Client: The target is a GIY-YIG domain-containing protein: MTDKQKRKAALADYRERKVEQGIFALRCRTDDGVWVGRAQDLSKVSNRLFFTLRQDAHPHPRLQAAWNTHGAGSITFEVLEVLDPEELGLGLEREMKGRHADWVERLGAIRI

The starting nanobody, numbered sequentially along its chain, is: QWQLVESGGGLVQAGGSLRLSCTASGFDGDILYFAWYRQTAGNEREWVAFITLFGLTSYAKSVKGRFTISRDNAKNTVYLQMNSLKPEDTAVYYCATQPSNRSYQGKLHWGQGTPVTVSS

Co-folded model of the target and the binder:
């Protein structure tokens, strides 16, 4: 590896370490179902959810049923809010739980 | 550096309509959601409605069916269409936002407010 390649790899690792944590929603456009969850890695959670849904193995049966009935194109993923671990420090988990609950209530969503 | 600029407030007769707008500028990244709040003298700000980046909406019970929130993401602008206005809708209306950048610790970014008066 050249020094340039090593620097590029280090910058890529640095960006990957800036993991975004926060609150997300899934929406079924066809039946207006909304599910709200929280994740420690927003960049990975959508892929994991869609992978399990594709395998007919998702633990939330109404979401799995919506996927099976209306198809993958009917389910959308949206980030609702990002929380910064550096700013929140030890209070991060409390804030995540509180904001997750607030979003669920305001959207009339199913908690996941 | 950032700004939220509200407009469209004014005086209107009961049963009438107004359209509020709020344009966000100077924010880095996407605006994850917009909200409208309102405030009467001596009271806390009351949530009215919000809209997310991809169009999920929610409304306070007192305005559901009469108010519609919408957004134009290309213009970073949120709208509040207020129909069938009542004297109790009289308030200063505030636009609020949570951008995708670092301003997320429960602190909304607020506009200056636009006054709405509904006369009987």
């Amino acid at each position: 590896m050249t020094d340039k390649q090593k620097r590029k790899a280090a910058l890529a690792d640095y960006r990957e370490r800036k993991v975004e944590q926060g609150i997300f929603a899934l929406r079924c456009r066809t039946d207006d179902g909304v599910w709200v969850g929280r994740a420690q890695d927003l960049s990975k959670v959508s892929n994991r959810l869609f992978f399990t849904l594709r395998q007919d193995a998702h633990p939330h049966p109404r979401l799995q049923a919506a996927w099976n009935t209306h198809g993958a194109g009917s389910i959308t993923f949206e980030v609702l809010e990002v929380l910064d671990p550096e700013e929140l420090g030890l209070g991060l988990e409390r804030e995540m739980k509180g904001r997750h609950a607030d979003w669920v209530e305001r959207l009339g969503a199913i908690r996941i | 550096q950032w700004q939220l600029v509200e407009s469209g407030g004014g005086l209107v007769q009961a049963g009438g309509s107004l359209r509020l707008s709020c344009t966000a500028s100077g924010f880095d990244g996407d605006i994850l959601y917009f909200a409208w709040y309102r405030q009467t003298a001596g009271n806390e700000r009351e949530w009215v409605a919000f809209i997310t980046l991809f169009g999920l909406t929610s409304y306070a019970k007192s305005v559901k069916g009469r108010f519609t929130i919408s957004r134009d993401n290309a213009k970073n602008t949120v709208y509040l269409q207020m129909n069938s206005l009542k004297p109790e809708d009289t308030a200063v209306y505030y636009c609020a936002t949570q951008p995708s950048n670092r301003s997320y610790q429960g602190k909304l970014h607020w506009g200056q407010g636009t006054p709405v008066t509904v006369s009987s």

Consultant: The structures and outcomes I describe are computed predictions, so real binding may differ.

Client: Do the binder mutations L56W and R102Y leave binding intact?

Consultant: No, predicted binding is far weaker. Binder L56, in CDR2, nestles against target R27, V34 and L107, where tryptophan may be too large. R102Y removes a positive charge near target K18. The design cannot be placed reliably, so neither mutation can be singled out, and the start remains the current lead.

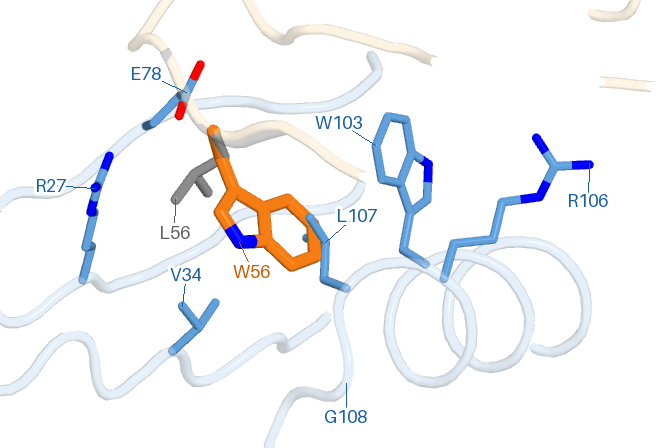
L56W beside target R27, V34 and L107, with the old side chain gray, the new one orange and target residues blue. Only one of the repeated predictions is pictured each time, with dashes for its possible hydrogen bonds; the text follows the consensus of the predictions, so the two can differ.

Client: Should a design with S58A and Q105L keep, gain or lose binding?

Consultant: It is likely to gain, and becomes the current lead. Binder position 58 trades a hydrogen bond to the target's R106 backbone for packing against R106 and L107. In CDR3, Q105 only grazes target E87, whereas leucine rests on V82 and D84. Either mutation may help by adding nonpolar contact.

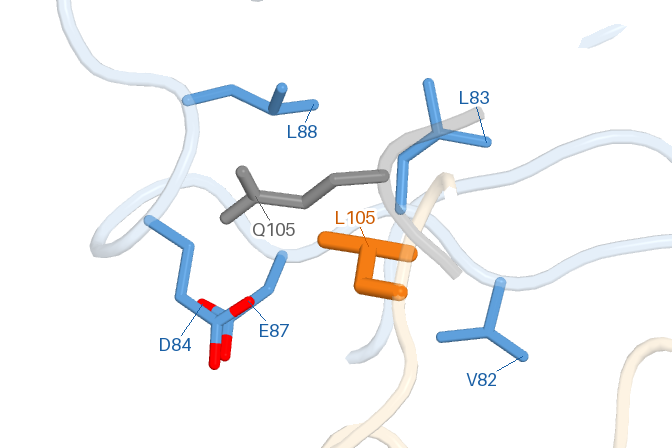
Q105L near target V82, D84 and E87.

Client: Is binding impaired by L32S, A58D and Q98K?

Consultant: Yes, severely in the prediction, with no dependable placement. In the current lead, binder L32 lies against target L80 and E81, A58 against R106 and L107, and Q98 against E81. Making two nonpolar contacts polar or charged could be costly, though the mutations' shares are unknown.

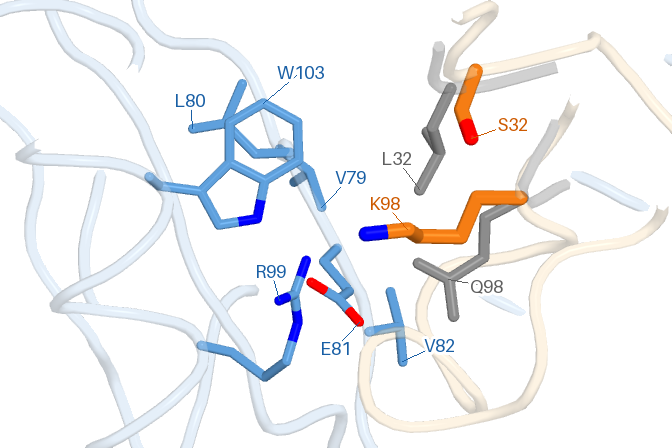
L32S and Q98K around target L80, E81 and V82.

Client: Is the effect of K107R on affinity positive, negative or null?

Consultant: Null, as modelled, so it is not retained. Binder K107 has no stable partner, while arginine forms a salt bridge with target E87. An exposed ion pair may gain little over contact with water.

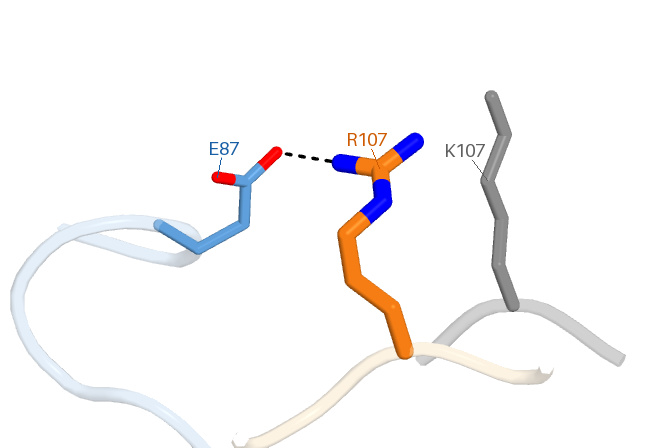
K107R beside target E87.

Client: Does binding survive D28Y with L32V?

Consultant: It is predicted to suffer badly. In CDR1, position 28 has no lasting target contact either way, while the shorter V32 only skims target V79 and L80. The binder shifts, its T52 packing against target E78 instead of W103. Leucine's lost reach is a plausible cause, but D28Y may contribute.

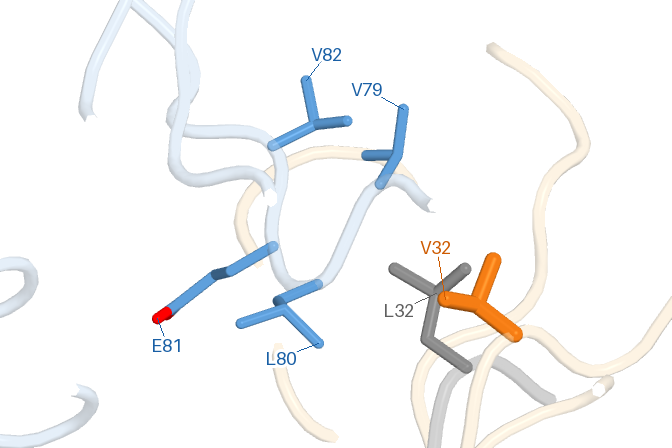
L32V alongside target V79, L80 and E81.

Client: What is expected of G55L, T57E and K107R together?

Consultant: A likely gain in binding, making this the current lead. Binder R107 lies against target E87, while positions 55 and 57 still just brush target R27 and L107. Binder Q98 and G106 gain hydrogen bonds to the target backbone at V82, and R102 at R15, although L32 loses its packing. Since K107R alone is neutral, the benefit presumably involves the other mutations.

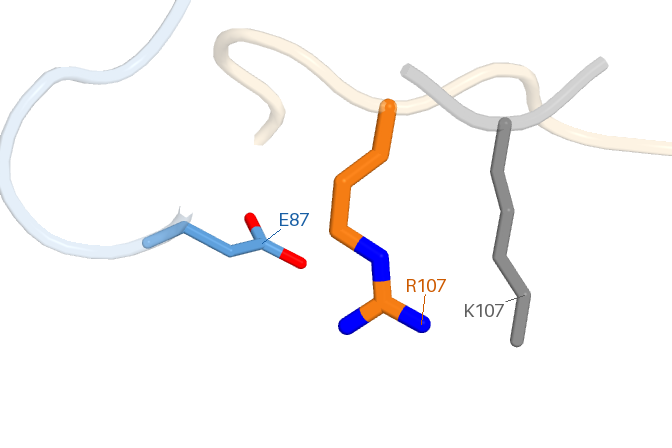
K107R with target E87.

Client: Do F54L, L55G and L105S impair binding?

Consultant: No, predicted binding is preserved, and the current lead stands. Binder position 54 keeps its packing against target E78 and its hydrogen bonds to R27 and E78. Those bonds use its backbone, which may explain why leucine serves. Position 55 stays peripheral, and S105 gives up close contact with target V82.

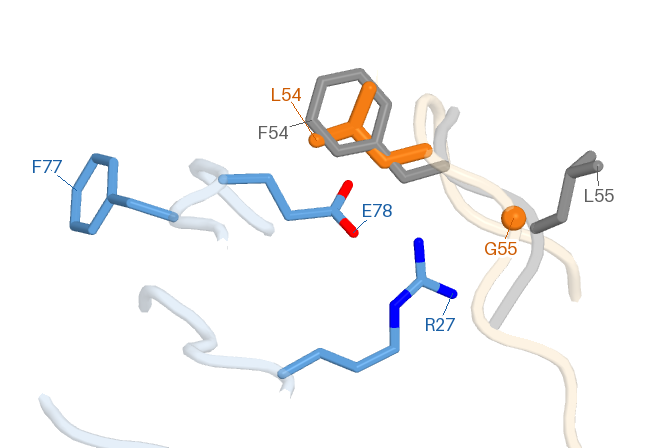
F54L and L55G near target R27 and E78.

Client: Which way do E57K, A58S and L105S move affinity?

Consultant: Downward, in the prediction. Binder position 57 stays at the fringe of target L107 despite its reversed charge. S58 regains the bond to the target's R106 backbone but loses packing against L107, and S105 leaves target V82. L105S also appears in the previous, neutral design, so suspicion leans toward the other two.

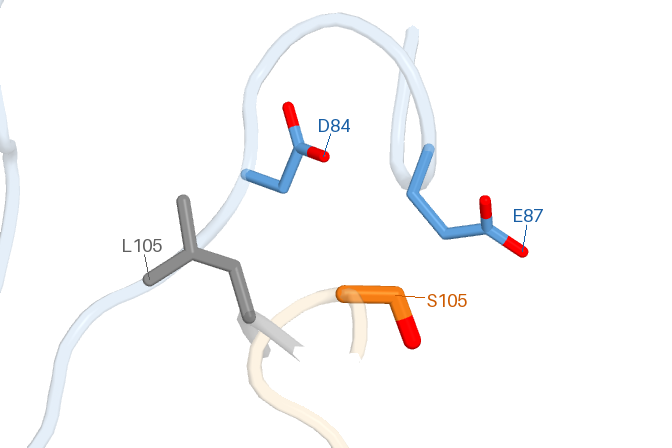
L105S near target D84 and E87.

Client: Does A58G leave binding intact?

Consultant: Yes, essentially untouched as modelled, and the current lead keeps alanine. Glycine loses the packing against target R106 and L107, merely grazing R106, so that methyl group seems dispensable here.

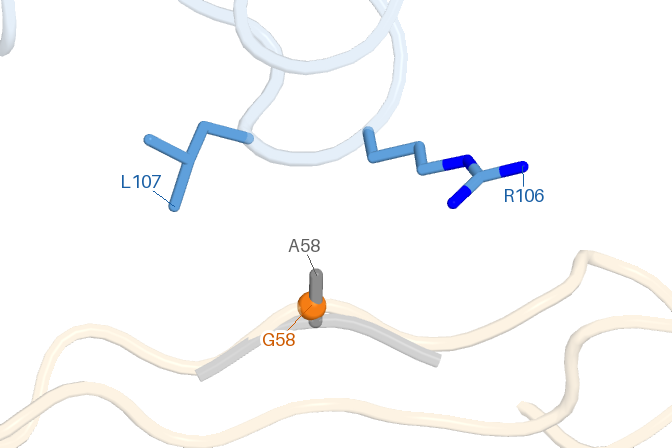
A58G beside target R106 and L107.

Client: Would L55Y, Q98Y and R102Y keep, gain or lose binding?

Consultant: This design is likely to lose binding. Binder positions 55 and 98 keep their contacts. R102, however, bonds to the target backbone at R15 and K18 and pairs with E20, and tyrosine surrenders all of that. This may explain the decline, despite a new bond from binder G106 to target R99.

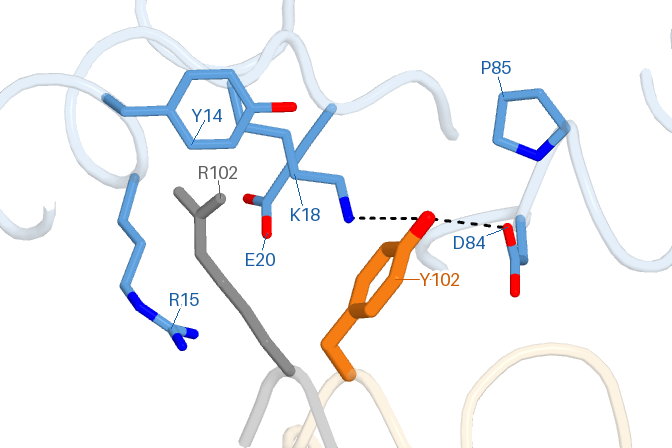
R102Y among target R15, K18 and E20.

Client: Is binding impaired by L55K?

Consultant: No, it is expected to hold, leaving the current lead unchanged. Both side chains scarcely reach target R27, which may be why a like charge is tolerated. Binder Y33 loses contact with target E81, and G106 its bond to V82, without evident cost.

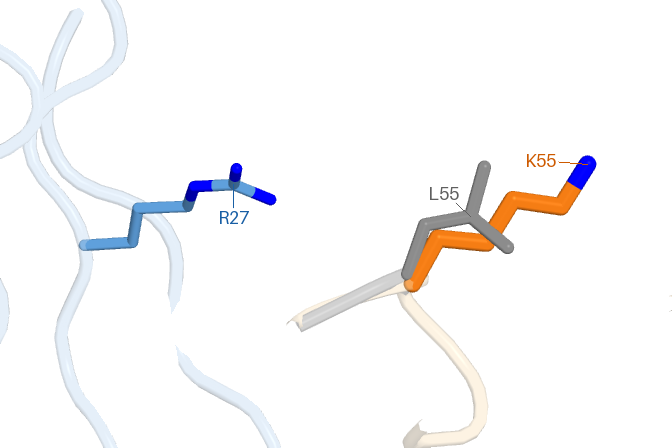
L55K beside target R27.

Client: Is the effect of L53K with G106V positive, negative or null?

Consultant: Negative for computed affinity. Binder K53 retains the backbone bond to target E78. V106 exchanges glycine's backbone bond with target V82 for packing against L83 and R99, while binder Y33, T52 and A58 lose contacts. A branched side chain may strain the fit, though lysine could share responsibility.

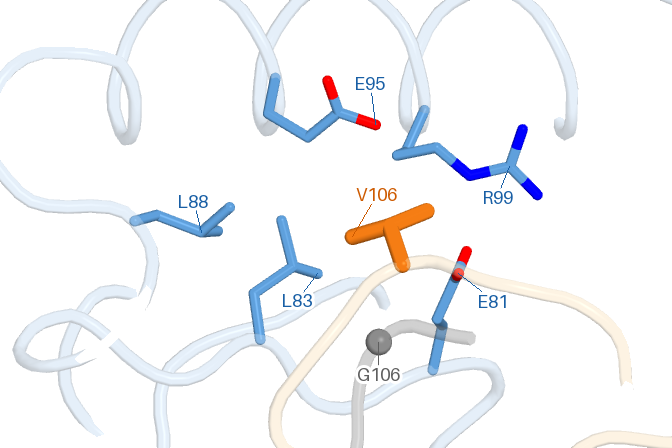
G106V near target L83 and R99.

Client: Does L105G leave binding intact?

Consultant: Yes, and it improves predicted binding, becoming the current lead. Glycine gives up packing against target V82, and binder R102 and G106 lose their bonds to target R15 and V82. However, binder L32 now settles against target V79, L80 and E81. A smaller, more flexible residue in CDR3 may let CDR1 seat better.

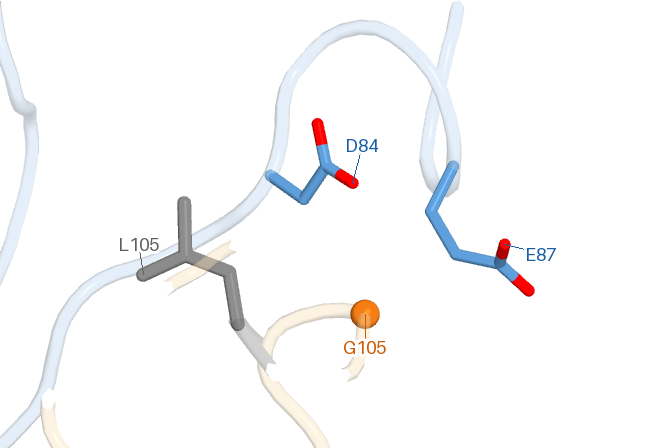
L105G near target D84 and E87.

Client: How should binding fare with L32V, F54Y and R102Y?

Consultant: A large loss is likely, and no reliable complex emerges. In the current lead, binder L32 covers target V79 to E81, F54 holds E78, and R102 makes only glancing contacts. L32V features in another large loss, again suggesting that reach matters, although it is never isolated.

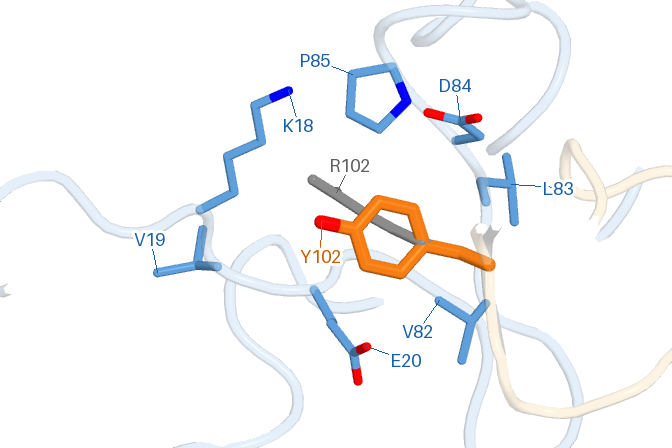
R102Y near target V19, D84 and P85.

Client: Do F50Y, A58Y and R102F impair binding?

Consultant: Yes, greatly, according to the prediction. Binder F50 and A58 share target R106 and L107, with F50 also meeting W103, while R102 is marginal. An added hydroxyl and another ring could crowd that patch, but without a trustworthy placement this is conjecture.

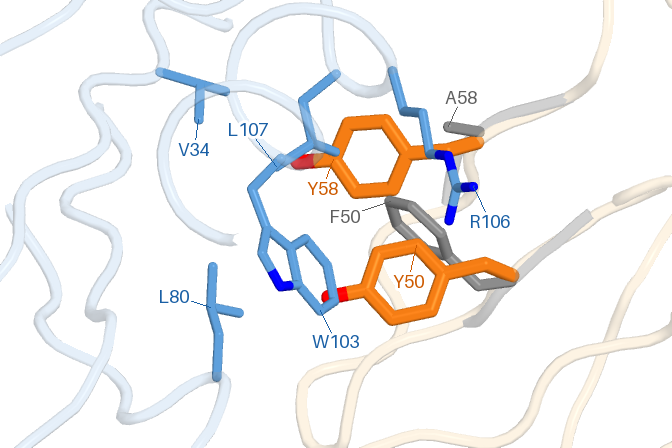
F50Y and A58Y beside target W103, R106 and L107.

Client: And is L56I with G106A positive, negative or null?

Consultant: Strongly negative for predicted affinity. Binder I56 keeps target R27 but loses V34 and L107, perhaps because isoleucine branches closer to the backbone. A106 keeps its bond to target R99 and adds contacts with E87 and L88, yet binder R107 loses its salt bridge to E87. Either mutation could be responsible.

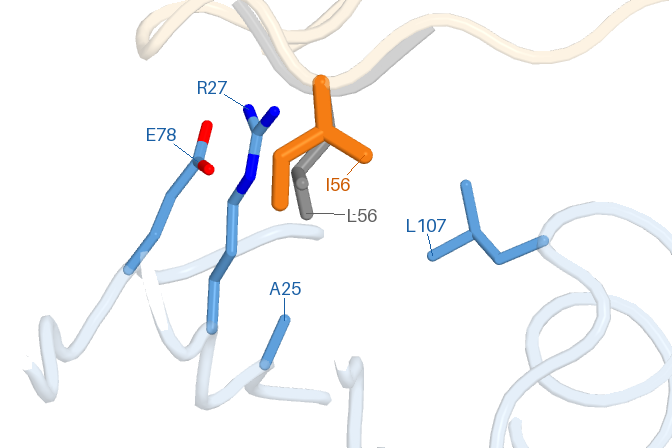
L56I near target R27 and L107.

Client: Which design ranks highest overall?

Consultant: The one carrying G55L, T57E, S58A, Q105G and K107R, predicted to bind far better than the start, with a confidently modelled interface: QWQLVESGGGLVQAGGSLRLSCTASGFDGDILYFAWYRQTAGNEREWVAFITLFLLEAYAKSVKGRFTISRDNAKNTVYLQMNSLKPEDTAVYYCATQPSNRSYGGRLHWGQGTPVTVSS

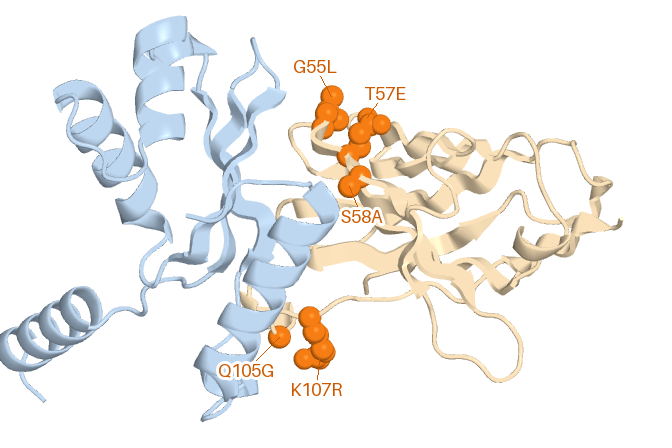
The whole complex, with the target pale blue, the binder pale orange and side chains that differ from the start as orange spheres.

Client: What does this target want from a binder?

Consultant: The predictions favor nonpolar and aromatic cover for the target helix bearing W103, R106 and L107, supplied by binder Y33, W47, F50 and L56, with alanine or glycine at 58. Along the target strand from E78 to E81, they favor hydrogen bonds from binder T52 and the backbone of 54, plus packing from L32 and Q98. In CDR3, they favor glycine at 105 and 106, with R107 pairing with target E87, though that arginine brings no gain alone.

Binder position 55 is permissive. The mutations to avoid, judging only from combinations, are shortening L32, reshaping L56, enlarging G106, and adding bulk or polarity around 50 and 58.